The target was a DUF1287 domain-containing protein from Chryseobacterium.

Target sequence: MKKFFSIFIVLLFVFFGKAQAQFAQKLSDAALSLTKDKVTYDPAYYSIKYPNGDVASDKGVCTDVIIRAYRKLGIDLQKEVHEDMKKNFSKYPKKFGLKKPDTNIDHRRVPNLMVFFAKFGKSKSIETKPELYAPGDIVTWLLPGNLTHIGIVVNKKSADGKRYLIVHNIGAGQVIEDCLFKFTITGHYQYSK

Starting binder sequence: MSDKDKKWILAHFLYYIGDAKKSKASKDYLKELKKDFQEFIKNHDFDDESKKIIEKIKKEFGL

In silico complex, binder last:
Amino acid sequence: MKKFFSIFIVLLFVFFGKAQAQFAQKLSDAALSLTKDKVTYDPAYYSIKYPNGDVASDKGVCTDVIIRAYRKLGIDLQKEVHEDMKKNFSKYPKKFGLKKPDTNIDHRRVPNLMVFFAKFGKSKSIETKPELYAPGDIVTWLLPGNLTHIGIVVNKKSADGKRYLIVHNIGAGQVIEDCLFKFTITGHYQYSK
Amino acid sequence: MSDKDKKWILAHFLYYIGDAKKSKASKDYLKELKKDFQEFIKNHDFDDESKKIIEKIKKEFGL
């Protein structure tokens, strides 16, 4: 009985590991597919549909890469973030001075995504060691000027083979870049719901 | 820091200013953002393209 129970636990870990790896690969592929779209960086505030709202398909900012990648996998982060903020508004950053959630922007702010992913996902190491980062991981940075940024680790290696590349939009559209360690990492997440 | 990186950081400043204004963010947050922007432009040299972006950001802050 003890030996059979141990085998059952090992099989469950292998099954869950395989399912997580499949999701991570799909998210990486979704992010890579976004690089084929022509997107202009557009910081304007827009009123958008709820749920499953998006800004115009030829526009976006850094958070929209994450939103659109998850949308390709059937996950509506607009809805998920907004609905959690409705219930738990006090747990989300107050630095913006907002008095209530806003379906147009809640999911488009890096600090809100960080709270959401830490709560519902898995927080990972932020050490500057390439082996700690895998395709499908979400990474956040602090840029010079105290600005936050976000991107997706994808299944493509740097020219020297040492690290995975990032899909993001930091002003030049939805692009793949070798920038994982270019700025201070402030968060590292996996989320698969 | 490359000129490409500087342009990216300037684009993010535009985004956070636009978001802060339209969401009616606190005066303290806008003040911090303005301070951070002013320090960033003080501490770096910029190409002509970046100088145009900086003027747009100054306009948004009333500088």

All the structures described here were predicted, and every change in binding was computed from them rather than measured.

The first mutant carried Tyr16→Glu, in helix 1 of the binder. In the starting design, which served as the current lead, Tyr16 lay against target Leu147 and hydrogen-bonded to both the backbone and the side chain of target Thr148. Predicted affinity stayed about the same, and the mutation was not kept. The glutamate still touched Leu147 but made no hydrogen bonds to Thr148. Elsewhere, binder Ser23 gained contact with target Tyr45, while binder Ala11 and Ala25 lost their contacts with target Tyr41 and Phe96, respectively. The bonds to Thr148 may have contributed little overall, as often happens when water can satisfy the same polar groups.

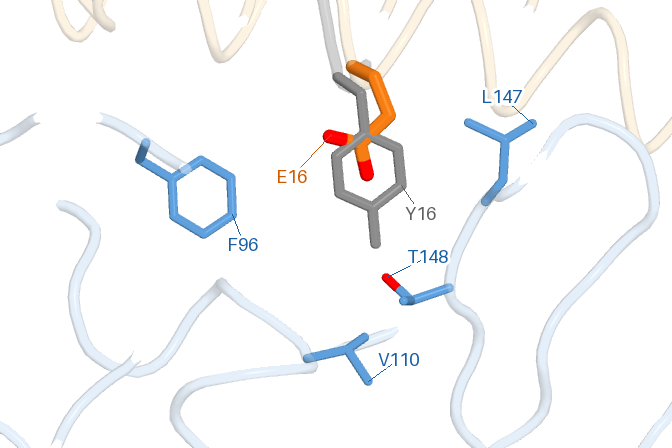
Binder Tyr16→Glu, with the old side chain in gray, the new one in orange, and target Phe96, Val110, Leu147 and Thr148 in blue. Throughout, dashed lines are the polar contacts of just the one model drawn; some don't hold up in repeat predictions, and the text doesn't count them.

Met1→Asn altered the loop at the binder's amino terminus, where the methionine rested on target Pro144. Predicted affinity fell, so Met1 was retained. The asparagine only grazed the proline. A proline ring offers a nonpolar surface, and a short, polar amide was probably less able to cover it than the long, flexible side chain of methionine.

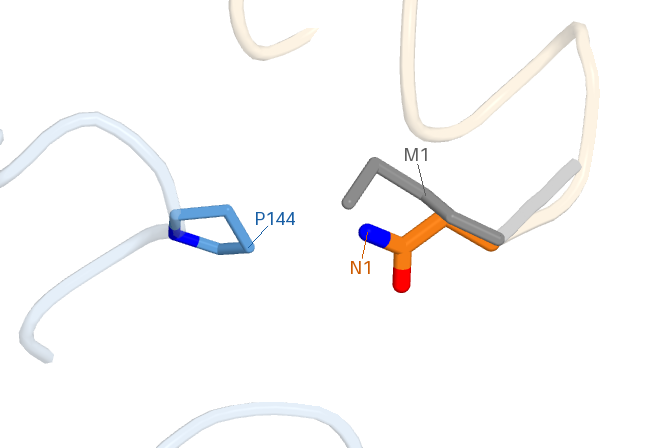
Binder Met1→Asn beside target Pro144.

The mutation Trp8→Leu, in helix 1, replaced an indole ring that touched target Ile170 and Glu177. The result was a fall in predicted affinity, and the current lead was unchanged. Leucine maintained the contact with Ile170 but did not reach Glu177. One possible reading was that it gave up the broad surface of tryptophan while offering nothing to suit the polar part of the site.

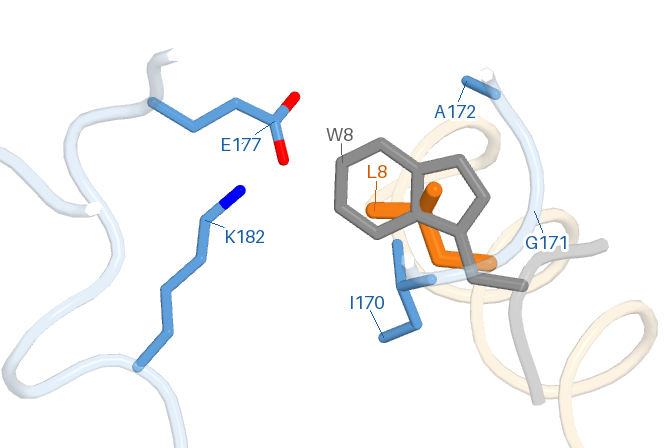
Binder Trp8→Leu, shown with target Ile170, Gly171, Ala172, Glu177 and Lys182.

Farther along helix 1, Tyr15→Asp changed a residue that sat against target Tyr41, Pro43 and Val61 and formed a hydrogen bond to the backbone of target Arg108. This mutant fell below the current lead in predicted affinity and was set aside. Aspartate still touched Tyr41, Pro43 and Val61, but the hydrogen bond was gone. New contacts from binder His12 to target Cys62 and from binder Tyr16 to target Phe96 did not make up the difference. The site probably favored a side chain long enough to cover its nonpolar surface and still deliver a hydroxyl to the Arg108 backbone.

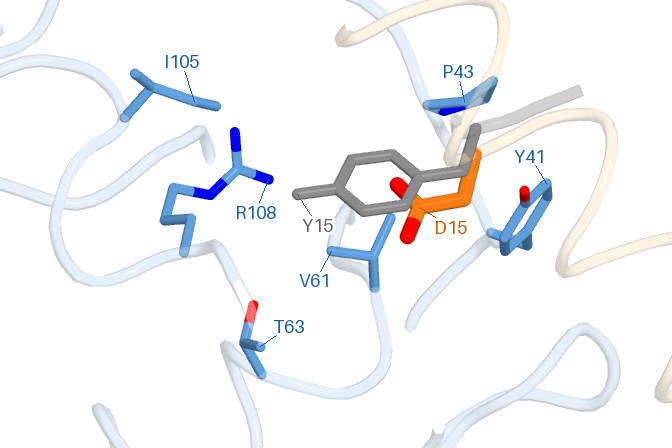
Binder Tyr15→Asp among target Tyr41, Pro43, Val61, Ile105 and Arg108.

In helix 2 of the binder, Phe40→Asn replaced another residue that leaned on target Pro144. Predicted affinity fell, and the phenylalanine stayed. The asparagine made no consistent contact with the target. As at binder position 1, exchanging a large nonpolar side chain for a small polar one seemed to leave the proline less well covered.

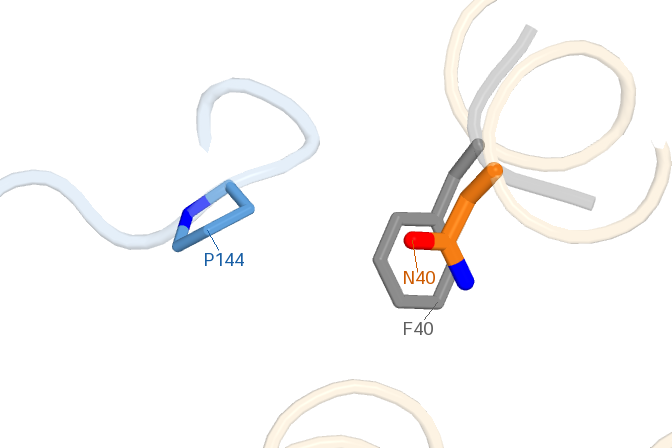
Binder Phe40→Asn beside target Pro144.

Trp8→Val returned to the helix 1 tryptophan that lay against target Ile170 and Glu177. With valine in its place, predicted affinity fell, and the mutant was discarded. Valine touched only Ile170, and other contacts disappeared along the helix. Binder His12 lost its hydrogen bond to target His149, binder Tyr15 its contact with target Tyr41, and binder Ser23 its hydrogen bond to target Arg109. Valine branches at its β-carbon and is a relatively poor helix former, so it may have disturbed the way helix 1 sat on the target.

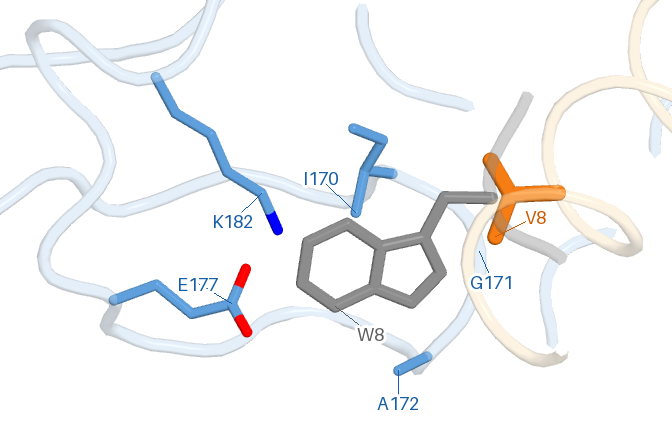
Binder Trp8→Val, shown with target Ile170, Gly171, Ala172, Glu177 and Lys182.

The next mutant, His12→Phe, altered the middle of helix 1. The histidine was surrounded by target Tyr41, Leu143, Leu147, His149 and Ile170, and it hydrogen-bonded to His149. Predicted affinity fell relative to the current lead, which kept its histidine. Phenylalanine touched all the same neighbors and also target Cys62, but it could not form the hydrogen bond, and binder Ala11 lost contact with target Tyr41. Although much of its lining was nonpolar, the pocket appeared to prefer a ring that could also serve as a polar partner.

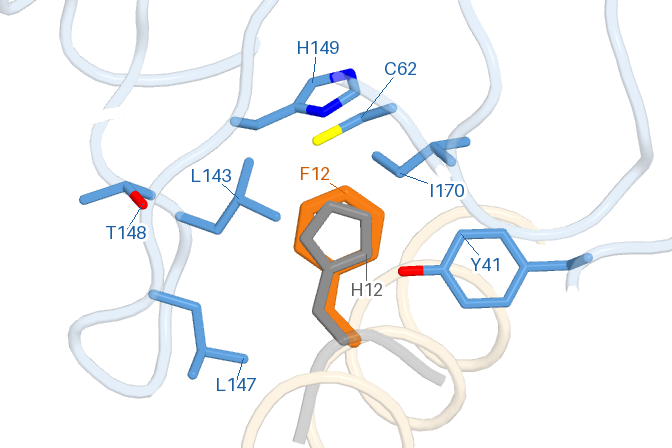
Binder His12→Phe among target Tyr41, Cys62, Leu143, Leu147, His149 and Ile170.

His12→Pro replaced the same pocket-filling histidine, the hydrogen-bond partner of target His149. Here too predicted affinity fell, and the mutation was dropped. The mutant could not be placed reliably on the target, so its contacts were unknown. Proline lacks a backbone amide hydrogen and tends to kink a helix, which could have compounded the loss of the imidazole ring.

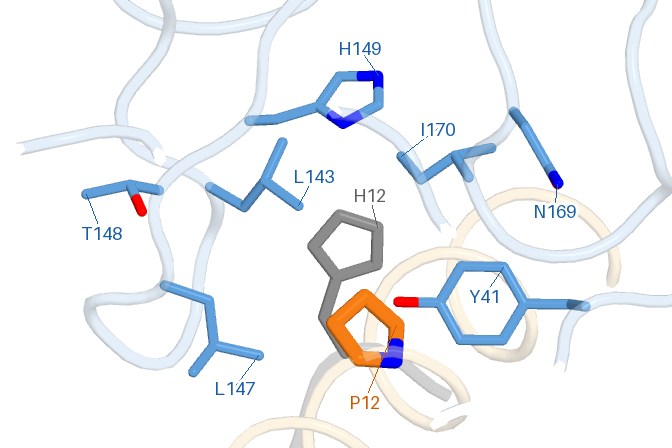
Binder His12→Pro, shown with target Tyr41, Leu143, Leu147, His149 and Ile170.

Ala25→Glu lay in the loop between binder helices 1 and 2, where the alanine methyl group touched target Phe96. Predicted affinity was essentially unchanged, and the current lead stood. The glutamate lay against target Gly97 and Lys99 instead of Phe96, apparently trading the old contact for others of similar worth.

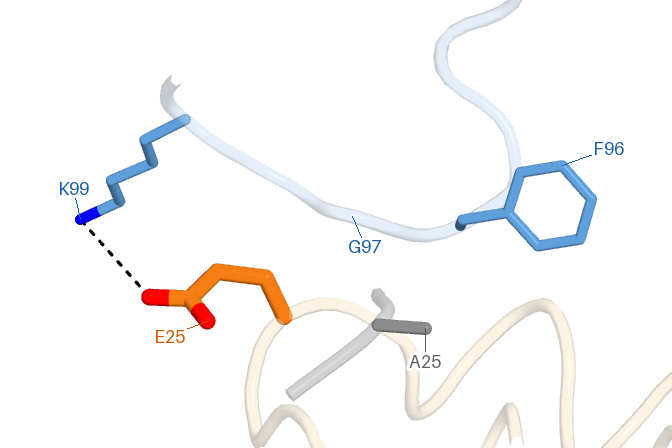
Binder Ala25→Glu near target Phe96, Gly97 and Lys99.

Phe13→Tyr added a hydroxyl to a helix 1 ring that rested against target Gly145 and Leu147. A fall in predicted affinity followed, and Phe13 was retained. The modelled binding arrangement was too uncertain for contacts to explain the result. The hydroxyl may have lacked either room or a hydrogen-bond partner, a common hazard when tyrosine replaces a closely packed phenylalanine.

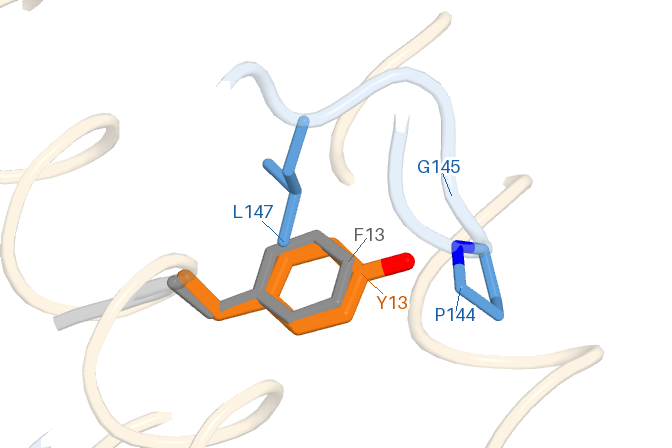
Binder Phe13→Tyr, shown with target Pro144, Gly145 and Leu147.

With Trp8→Asn, a small amide took the place of the helix 1 indole that contacted target Ile170 and Glu177. Predicted affinity rose sharply, and this mutant became the current lead. The asparagine itself touched only Ile170, but binder His12 gained a hydrogen bond to the backbone of that same target residue, and binder Leu14 came into contact with target Pro43.

Leucine, valine and asparagine had all kept the Ile170 contact and lost the one with Glu177, so neither that loss nor smaller size alone explained their different outcomes. A compact polar group may have suited the nearby backbone and charged groups of the target better than an aliphatic one, letting helix 1 settle into a closer fit. On that reading, much of the benefit came through other binder residues.

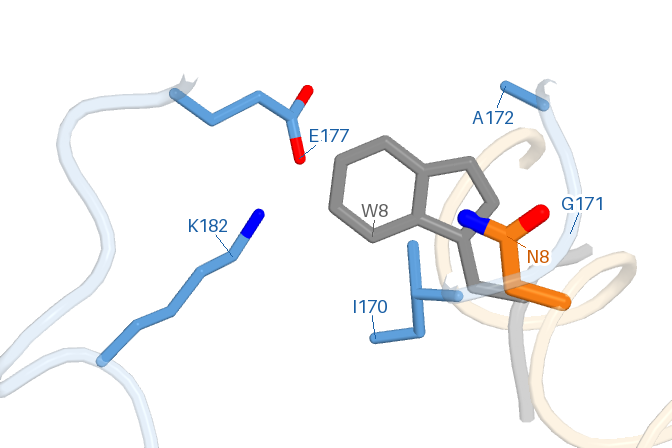
Binder Trp8→Asn, shown with target Ile170, Gly171, Ala172, Glu177 and Lys182.

Asp36→Met was made in helix 2 of the current lead, which now carried Asn8. In that design the aspartate only brushed target Gly145 and Asn146. Predicted affinity fell steeply, and the mutation was rejected. Methionine packed against target Asn146 and Leu147, and binder Phe40 gained contact with target Gly145, so the contacts did not account for the loss. A short, charged side chain may simply have been a better neighbor for the polar Asn146. Added packing was evidently no guarantee of higher predicted affinity.

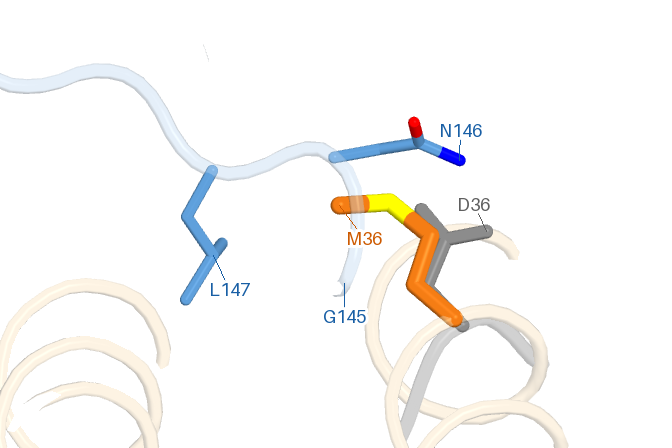
Binder Asp36→Met near target Gly145, Asn146 and Leu147.

Tyr15→Met revisited a helix 1 tyrosine that, in the current lead, touched target Pro43, Val61 and Ile105 and hydrogen-bonded to the backbone of target Arg108. The mutant showed a large fall in predicted affinity and was not carried forward. Methionine preserved the contacts with Pro43 and Val61, but lost Ile105 and the hydrogen bond. Binder Asp19 also lost contact with Ile105, and the backbone hydrogen bond between binder Ser26 and target Phe96 disappeared, although binder Ser23 gained contact with target Leu98. Both a charged and a nonpolar replacement had now forfeited the bond to Arg108, suggesting that tyrosine's value lay in combining a broad ring with a well-placed hydroxyl.

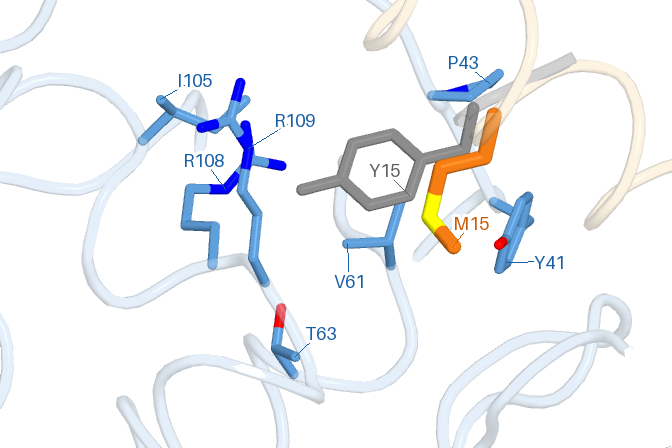
Binder Tyr15→Met among target Tyr41, Pro43, Val61, Ile105 and Arg108.

Phe40→Arg exchanged the helix 2 ring lying on target Pro144 for a long, positively charged side chain. Predicted affinity fell far below that of the current lead, so Phe40 remained. Arginine still reached Pro144, whereas asparagine at this position had not, yet both were unfavorable. The nature of the contact therefore seemed to matter. A flat aromatic face pairs well with a proline ring, while arginine is more flexible and costly to remove from water.

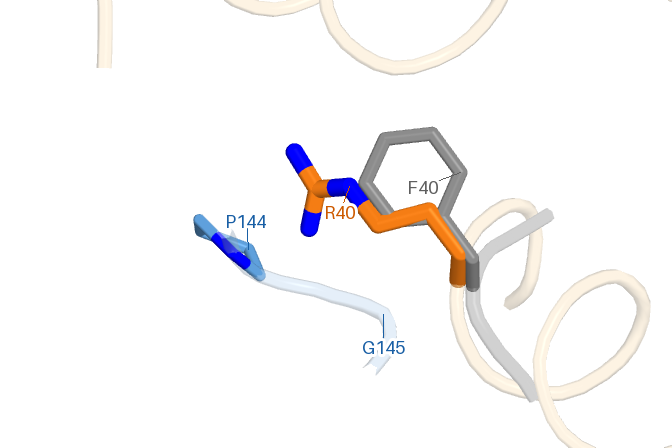
Binder Phe40→Arg beside target Pro144 and Gly145.

Ala25→Leu changed a residue in the binder's connecting loop that, in the current lead, made only glancing contact with target Phe96 and Leu98. Predicted affinity rose, and the mutant became the current lead. Leucine packed against both residues, and neighboring binder Ser26 gained a hydrogen bond to the backbone of target Lys95. The larger nonpolar side chain probably covered a hydrophobic patch that alanine could scarcely reach, and it may have steadied the loop. Glutamate had brought no gain here, which suggested that length alone was not enough, although it had been tried before Asn8 was in place.

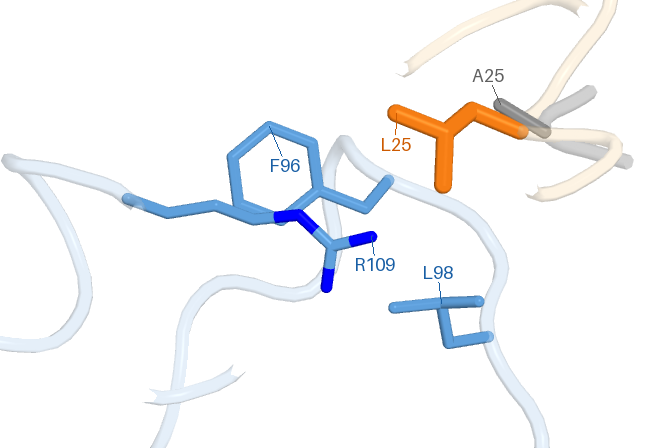
Binder Ala25→Leu near target Phe96, Leu98 and Arg109.

The best design overall was thus the double mutant Trp8→Asn/Ala25→Leu. Its predicted affinity was far above that of the starting binder, and its interface was modelled with confidence.

Final binder sequence: MSDKDKKNILAHFLYYIGDAKKSKLSKDYLKELKKDFQEFIKNHDFDDESKKIIEKIKKEFGL

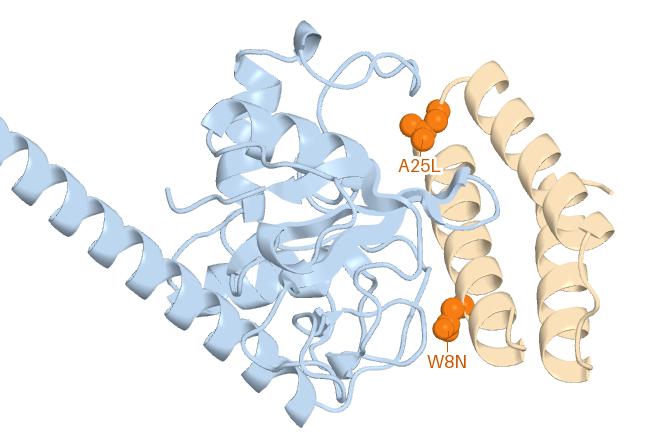
The whole final complex, with the target in pale blue, the binder in pale orange, and the side chains introduced by Trp8→Asn/Ala25→Leu as orange spheres.

Taken together, the predictions favored a binder that engaged this target mainly through helix 1. At binder position 12 they favored histidine, which filled the pocket lined by target Tyr41, Leu143, Leu147 and Ile170 and, in the final design, hydrogen-bonded to target Tyr41, His149 and the Ile170 backbone. They favored phenylalanine at position 13, against target Gly145 and Leu147, and tyrosine at position 15, reaching across target Pro43 and Val61 to the Arg108 backbone. At position 8, beside target Ile170 and Gly171, small and polar asparagine was preferred to tryptophan, leucine or valine. Position 16 tolerated glutamate. Salt bridges from binder Lys4, Asp5 and Asp19 to target Glu177, Lys182 and Arg109, respectively, were present in both the starting and final models, but their contribution was not tested.

Outside that helix, the predictions favored nonpolar cover for the target's hydrophobic loop residues, with binder Met1 and the aromatic Phe40 on target Pro144, and binder Leu25 on target Phe96 and Leu98. They also favored keeping the short, charged Asp36 of the binder beside target Asn146. They weighed against polar or charged replacements facing Pro144, branched aliphatic residues at binder position 8, phenylalanine or proline at 12, an added hydroxyl at 13, loss of the tyrosine at 15, and methionine at 36, even when the replacement made more contact with the target.